Substitutions in a nanobody directed at an XRE family transcriptional regulator

The surface this nanobody covers is made of two helical stretches and their adjoining loops on an XRE family transcriptional regulator from Alphaproteobacteria. It offers a nonpolar patch of leucines and alanines, with an arginine on one side and acidic residues on another. Every structure and binding outcome described here is a computed prediction, not a measurement.

Target sequence: MKLREQVGLNIRNLRNSRGLSQEQLALAADLDRSYISEIELAKNSASIDVLERIADALEVDPKELFNERG

Starting nanobody: QVQLVESGGGLVQAEGSLRLSCLVSGDLFSTARVGWYRQAPGKQREFVASIDSKGIIIYADSVRGRFTISKDNSKKTLYLQMGSLQPEDTAVYYCKLKSGEKYWGQGTQVTVSS

Predicted complex (target, then binder):
């Protein structure tokens, strides 16, 4: 699995475990919902700063976004 | 300078309830993400619940439906209403504020007896 796909899967799984819609995660991370959708589907890559904002919004360590088991 | 002071911990029987408070000094409270973490003996500190400045609330799966987070910006106080408590909820509960940097309280002990 490519890294972009792994990160997208991890974000989706963590978001679901927190009970957030894509719109709620985008609002919490100060991003567009469409951008969250693209990141989760591996249609775009996120910068390190964007990933930090997403990890903060999910209340996880940024390294969890890179976990292999997603 | 930001200081966080938790209170409301104690000993409670299983299925009981407890309300934690966290008083926050300084001007960051209303614009920060604030929340609760806990650490049981021999375990790593784990996320419990948070609320951000936009009112978006998240819970860990293990507490969803039993715990309620809220805040009062005028009193600079974060709350955690804990219901249906079980022995596995026994831990030191920490208040956290995130605004660029992370700030932690000293913790309050919650002990749930069976």
């Amino acid at each position: 699995m490519k890294l972009r796909e792994q990160v997208g899967l991890n974000i989706r799984n963590l978001r679901n475990s927190r009970g957030l819609s894509q719109e709620q995660l985008a609002l919490a991370a100060d991003l567009d919902r469409s951008y969250i959708s693209e990141i989760e589907l591996a249609k775009n890559s996120a910068s390190i700063d964007v990933l930090e904002r997403i990890a903060d919004a999910l209340e996880v360590d940024p390294k969890e976004l890179f976990n292999e088991r997603g | 300078q930001v200081q966080l002071v938790e209170s409301g911990g104690g000993l409670v029987q299983a299925e009981g309830s407890l309300r934690l408070s966290c008083l926050v000094s300084g001007d960051l409270f209303s614009t920060a993400r604030v929340g609760w973490y806990r650490q049981a003996p021999g375990k790593q500190r784990e996320f419990v619940a948070s609320i951000d400045s936009k009112g978006i609330i998240i819970y860990a799966d293990s507490v969803r439906g039993r715990f309620t987070i809220s805040k009062d910006n005028s009193k600079k106080t974060l709350y955690l209403q804990m219901g249906s408590l079980q022995p596995e909820d026994t831990a030191v509960y920490y208040c956290k504020l995130k605004s660029g940097e992370k700030y932690w309280g000293q913790g309050t002990q919650v002990t749930v007896s069976s």

Numbering runs sequentially along each chain and follows no antibody scheme. At the outset, the binder's CDR2 lies over the nonpolar patch, while its Tyr37, Ser50 and Lys96 make polar contacts with target Glu59. Each design alters the incumbent, the best sequence so far, and is judged against it.

1. Problem: What does Lys98→Asn do in the binder's CDR3? Solution: It is predicted to improve binding. Lys98 forms a salt bridge with target Asp56, which Asn98 only grazes, but binder Lys102 takes over the bridge. The charge pairing thus survives, perhaps with less competition between lysines. This design becomes the incumbent.

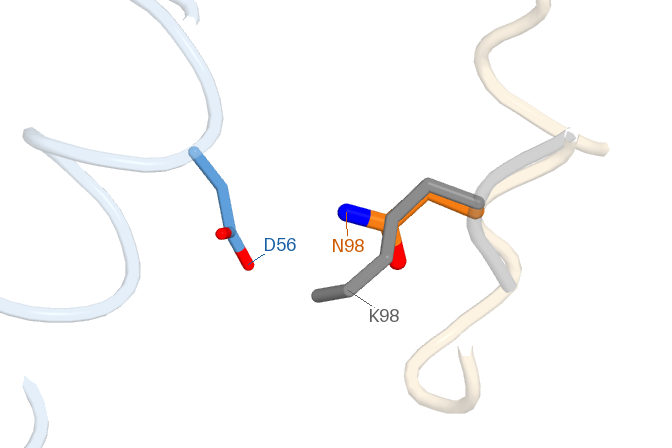
Lys98→Asn beside target Asp56, with the old side chain gray, the new one orange and target residues blue. Only one of the repeated predictions is pictured each time, with dashes for its possible hydrogen bonds; the discussion ignores those that don't recur across predictions.

2. Problem: Can CDR1 exchange one positive residue for another, Arg33→Lys? Solution: The substitution is predicted to impair binding. Arg33 hydrogen-bonds to the backbone of target Ala28 and rests against Ala57. Lysine turns instead to the Asp56 backbone and a salt bridge with Glu59. Charge alone evidently cannot replace arginine's reach and broad guanidinium group.

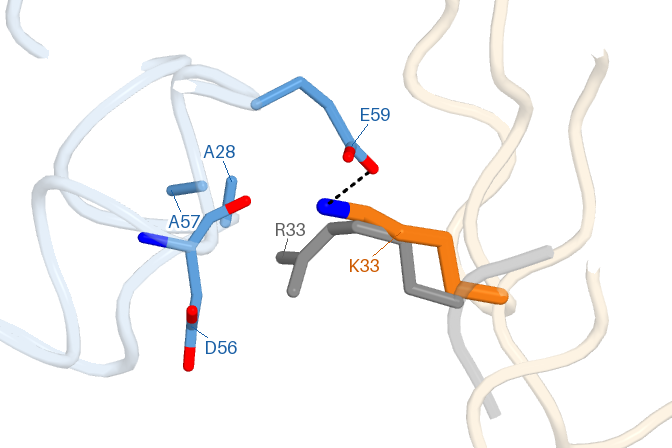
Arg33→Lys with target Ala28, Asp56, Ala57 and Glu59.

3. Problem: What follows from Arg33→Pro? Solution: The complex is predicted to be greatly destabilized, and no reliable binding arrangement emerges. Proline has neither the length nor the hydrogen-bond donors to reach the target backbone as arginine does, and it may also distort CDR1.

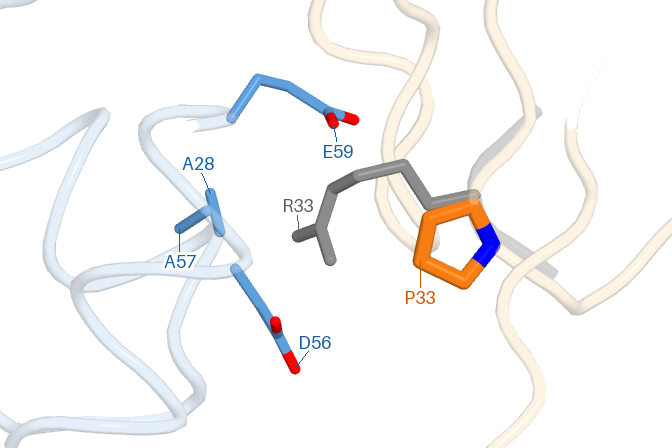
Arg33→Pro laid onto the earlier pose, with target Ala28, Asp56, Ala57 and Glu59.

4. Problem: How does Ser50→Ala in CDR2 fare? Solution: Predicted binding is essentially unchanged. Alanine gives up serine's hydrogen bond to target Glu59 but still sits against that residue. Binder Arg33 also meets Glu59 and shifts its hydrogen bonding from the Ala28 backbone to those of Asp56 and Ala57. The hydroxyl appears dispensable, though the incumbent retains Ser50.

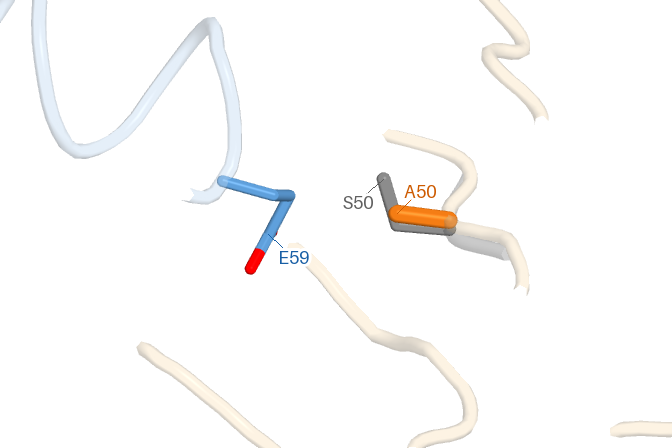
Ser50→Ala beside target Glu59.

5. Problem: What happens when CDR2 receives Ile58→Trp? Solution: This is predicted to impair binding severely. Ile58 nestles among target Arg18, Leu20, Leu58 and Glu59. Tryptophan keeps Arg18 and Leu20, reaches Ala28 and hydrogen-bonds to the Ala57 backbone, but leaves Leu58 and Glu59. Binder Arg33 swings toward the acidic residues, and Ser50 loses its hydrogen bond. The ring seems too large to seat properly.

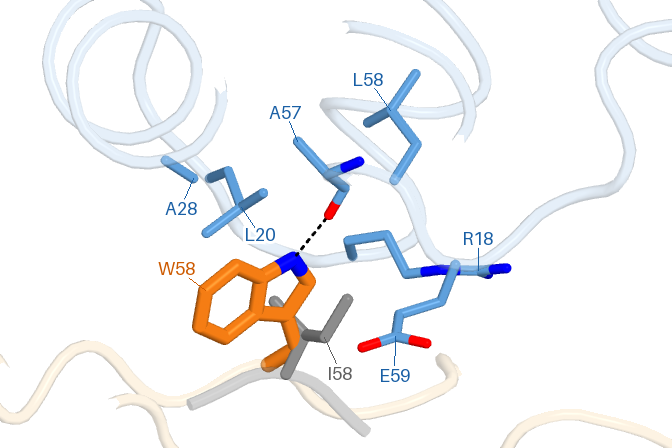
Ile58→Trp among target Arg18, Leu20, Ala28, Ala57, Leu58 and Glu59.

6. Problem: What about an aromatic residue in CDR1, Arg33→Tyr? Solution: It is predicted to destabilize the complex sharply, leaving no dependable pose. Tyrosine can donate a hydrogen bond, but its rigid, neutral ring probably cannot follow arginine's path to target Ala28 and Ala57.

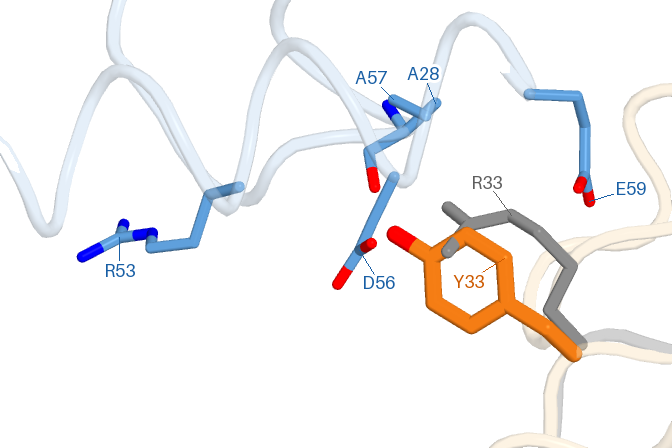
Arg33→Tyr laid onto the earlier pose, with target Ala28, Arg53, Asp56, Ala57 and Glu59.

7. Problem: How does CDR2 respond to Ile56→Gln? Solution: Binding is predicted to be badly impaired. Ile56 lies against target Leu27 and Ala28, whereas glutamine merely skims Leu20, Gln24 and Ala28. Binder Arg33 also loses touch with target Ala57, and binder Ile58 with target Leu58, despite a new hydrogen bond from Asn98 to target Asp56. A polar amide seems a poor cover for this greasy surface.

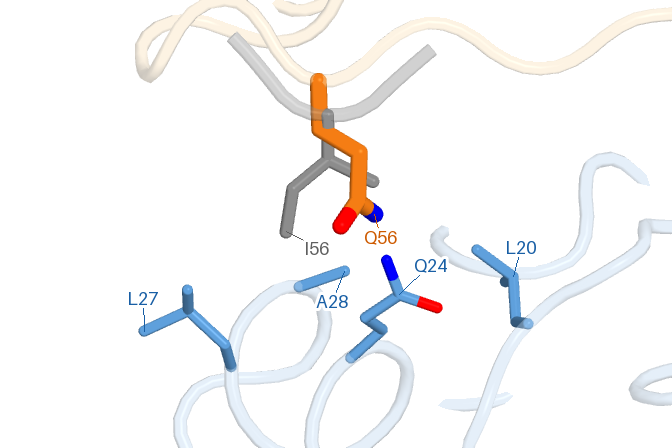
Ile56→Gln near target Leu20, Gln24, Leu27 and Ala28.

8. Problem: What is the effect of Ser50→Phe? Solution: The prediction is a heavily destabilized complex with no trustworthy pose. Serine and alanine both fit against target Glu59, so a phenyl ring probably crowds the glutamate out from among its polar partners.

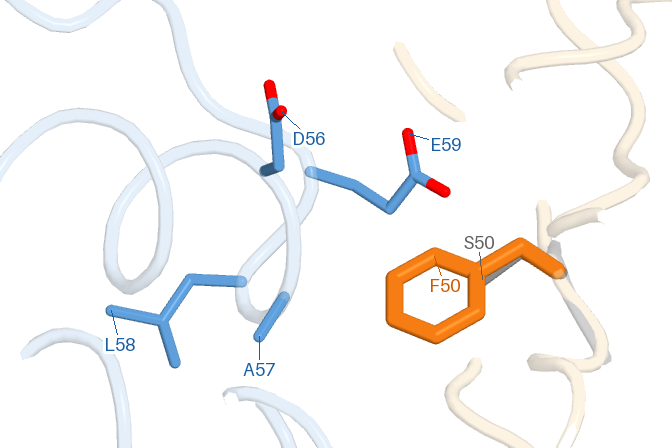
Ser50→Phe laid onto the earlier pose, with target Asp56, Ala57, Leu58 and Glu59.

9. Problem: Does Arg33→His help or hurt? Solution: It is predicted to impair binding greatly, and the binder finds no convincing placement. Histidine is shorter than arginine and mostly uncharged, so it likely cannot span the gap to target Ala28. Of the replacements tried here, only long, positive lysine preserves a credible complex.

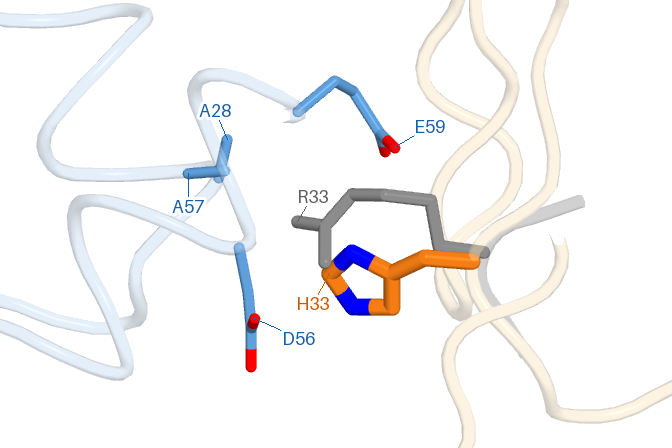
Arg33→His with target Ala28, Asp56, Ala57 and Glu59.

10. Problem: What does Ile58→Asn bring? Solution: It is predicted to destabilize the complex severely, with the pose left uncertain. Asparagine is close to isoleucine in size, but presumably its amide cannot replace the hydrocarbon contact with target Leu20 and Leu58.

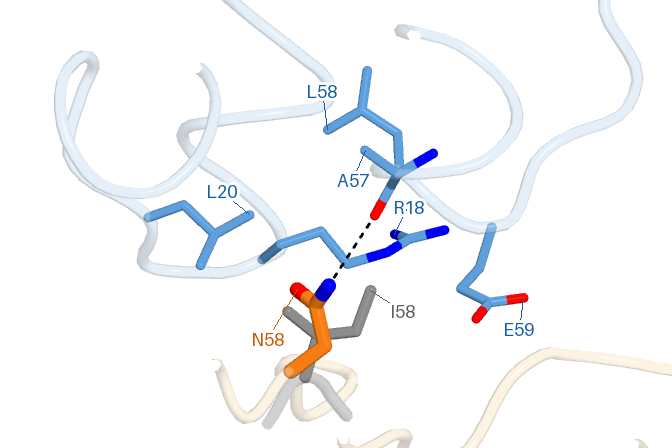
Ile58→Asn among target Arg18, Leu20, Ala57, Leu58 and Glu59.

11. Problem: And the longer amide, Ile58→Gln? Solution: This is predicted to impair binding, though less drastically. Glutamine retains target Arg18 and Leu20 and hydrogen-bonds to the Ala57 backbone, but loses Leu58 and Glu59. Binder Arg33 gains salt bridges to target Asp56 and Glu59, while Ser50 loses its hydrogen bond. The extra methylene may rescue some packing, yet the new polar contacts do not appear to repay the loss.

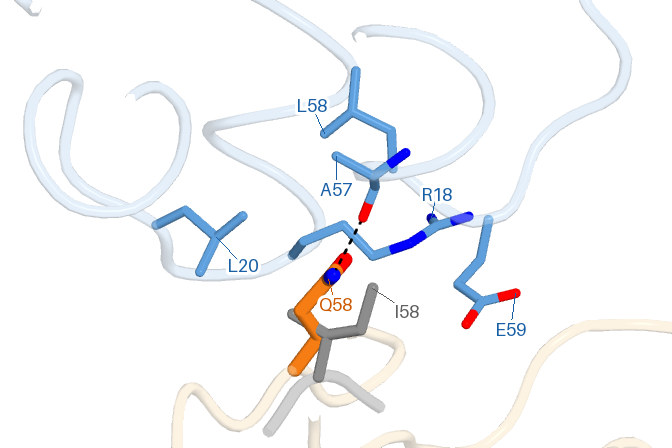
Ile58→Gln among target Arg18, Leu20, Ala57, Leu58 and Glu59.

12. Problem: What comes of Asp52→Ile in CDR2? Solution: The complex is predicted to be destabilized. Asp52 hardly meets target Ala28; isoleucine presses against Ala28 and Glu59, and binder Ser53 also engages Ala28. However, binder Arg33 leaves target Ala57 as it pairs with Asp56, and binder Ile58 leaves target Leu58. The added contact seems to displace better ones.

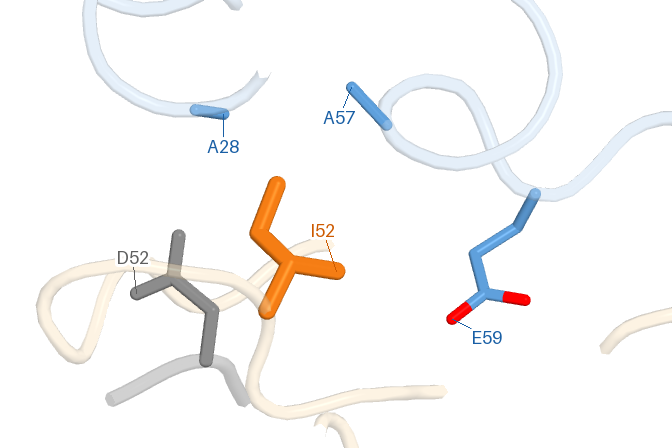
Asp52→Ile near target Ala28, Ala57 and Glu59.

13. Problem: What is the consequence of Ile58→Glu? Solution: Binding is predicted to be profoundly impaired, and no pose is well supported. Although target Arg18 offers a positive charge nearby, the carboxylate would have to lie against leucines and close to target Glu59. Burial and repulsion plausibly outweigh any attraction.

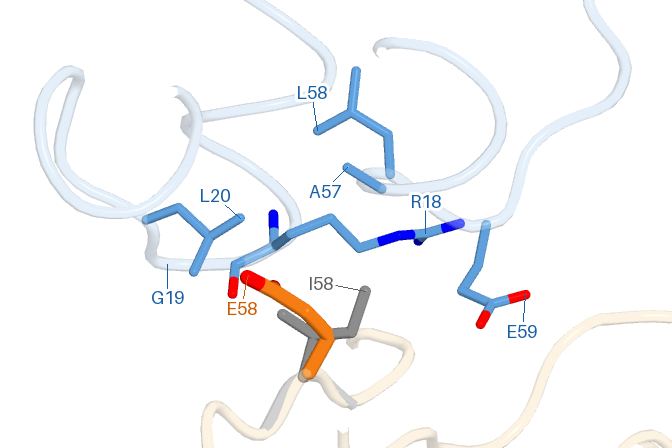
Ile58→Glu laid onto the earlier pose, with target Arg18, Gly19, Leu20, Ala57, Leu58 and Glu59.

14. Problem: Does Tyr59→Asn, at the end of CDR2, matter? Solution: It is predicted to impair binding. Tyr59 only brushes target Ser17 and Arg18, and asparagine makes no lasting contact, while binder Asn98 gains a hydrogen bond to target Asp56. These small changes do not explain the result; the ring may support the nanobody's own structure.

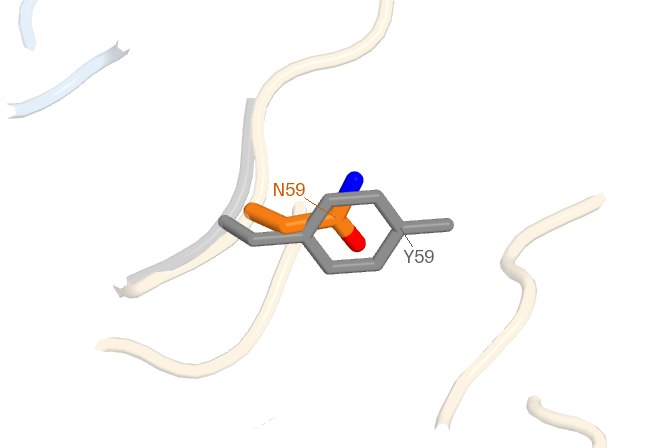
Tyr59→Asn, with no target residue close enough to be drawn.

15. Problem: What does Asp52→Phe do? Solution: It is predicted to destabilize the complex substantially. Where aspartate scarcely touches the target, phenylalanine lies on Ala28 and Ala57, the very residues that binder Arg33 occupied. Arg33 moves to target Asp56 and Glu59, and Ser50 no longer packs against Glu59. As with isoleucine, hydrophobic bulk here appears to push its neighbors aside.

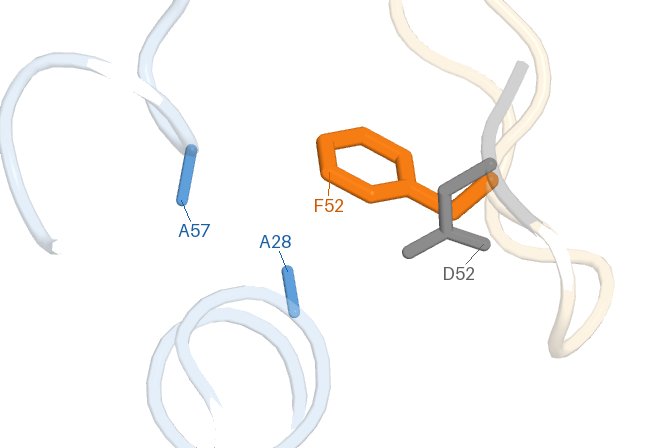
Asp52→Phe beside target Ala28 and Ala57.

16. Problem: What if the side chain is removed, Ser50→Gly? Solution: The change is predicted to impair binding markedly, with no settled pose. Since alanine is tolerated, the missing hydrogen bond to target Glu59 is an unlikely cause. Glycine may instead leave a gap against the glutamate or loosen the binder's strand.

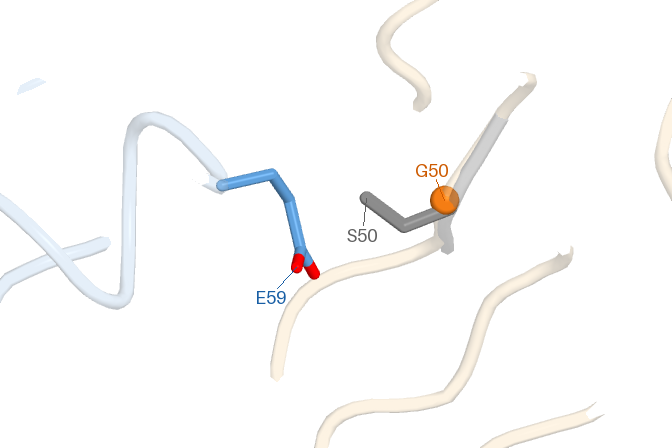
Ser50→Gly laid onto the earlier pose, with target Glu59.

17. Problem: How does Lys54→His in the CDR2 loop fare? Solution: It is predicted to stabilize the complex. In the incumbent, Lys54 rests on target Leu27 and forms a salt bridge with Asp30. Histidine keeps only the Leu27 contact. An exposed salt bridge is often worth little, and a compact ring may cover the leucine better. This design, carrying Asn98 and His54, becomes the incumbent.

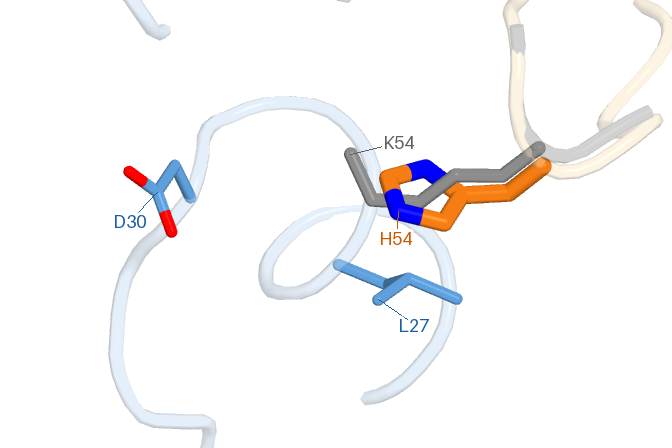
Lys54→His beside target Leu27 and Asp30.

18. Problem: What follows from His54→Arg? Solution: Binding is predicted to be strongly impaired. Arginine hydrogen-bonds to the backbone of target Leu27 but gives up the packing against it that both histidine and lysine provide. That packing seems to matter more than positive charge, and His54 stays.

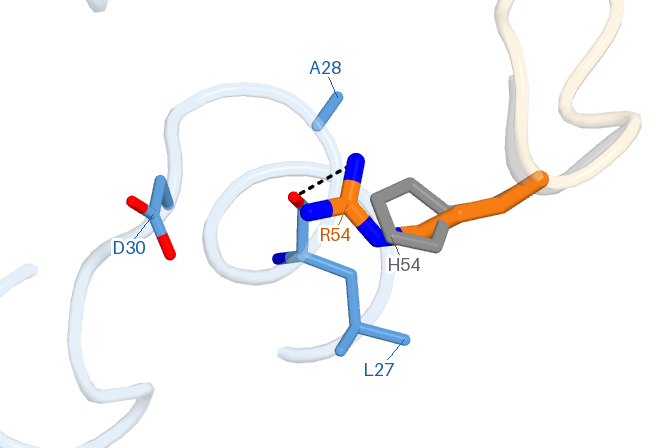
His54→Arg near target Leu27, Ala28 and Asp30.

19. Problem: What is the effect of Tyr59→Phe? Solution: Predicted binding stays about level. Phenylalanine still grazes target Arg18, though no longer Ser17, and binder Arg33 gains contact with target Glu59. Taken with the asparagine result, this suggests that the ring matters and the hydroxyl does not. The incumbent keeps Tyr59.

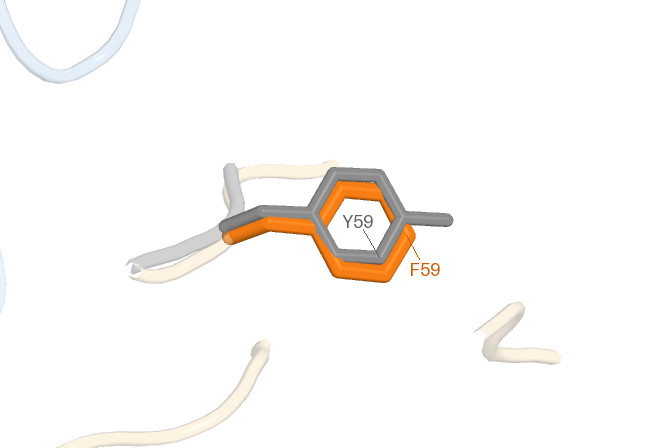
Tyr59→Phe, with no target residue close enough to be drawn.

The best design overall is design 17, Lys54→His/Lys98→Asn relative to the start. It is predicted to improve binding over the starting nanobody, and its modelled interface is a confident one.

Final nanobody: QVQLVESGGGLVQAEGSLRLSCLVSGDLFSTARVGWYRQAPGKQREFVASIDSHGIIIYADSVRGRFTISKDNSKKTLYLQMGSLQPEDTAVYYCKLNSGEKYWGQGTQVTVSS

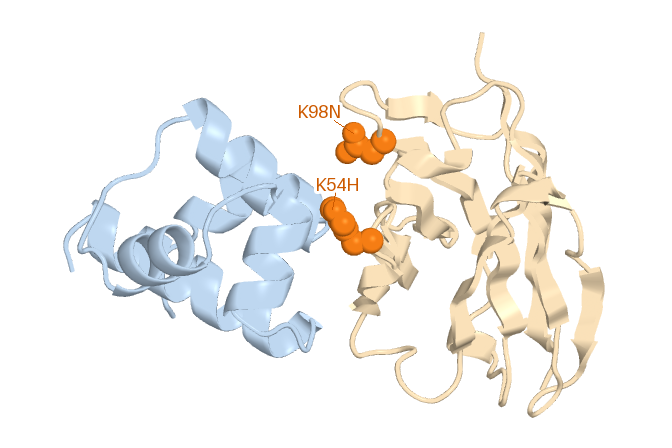
The whole final complex, with the target pale blue, the binder pale orange and the side chains that differ from the start as orange spheres.

What does this target want from a binder? On its nonpolar patch, the predictions favor isoleucine at binder position 58, against target Arg18, Leu20, Leu58 and Glu59, and at position 56, against Gln24, Leu27 and Ala28. Histidine at binder position 54 covers target Leu27, and arginine at 33 reaches Ala28 and Ala57. Target Glu59 is best met by a small side chain at binder position 50, serine or alanine. In the final model it is also held by binder Tyr37, Phe47 and Lys96, while Arg64 bonds to the target Ser17 backbone, though none of these binder residues is varied here. Asparagine is preferred to lysine at binder position 98, leaving target Asp56 to Lys102, and position 59 does best with an aromatic ring.

The predictions disfavor polar residues at binder positions 56 and 58, tryptophan at 58, hydrophobic bulk at 52, glycine or phenylalanine at 50, arginine at 54, and every replacement tried for Arg33. Extra hydrogen bonds and salt bridges are not expected to pay when they cost the close fit on the nonpolar patch.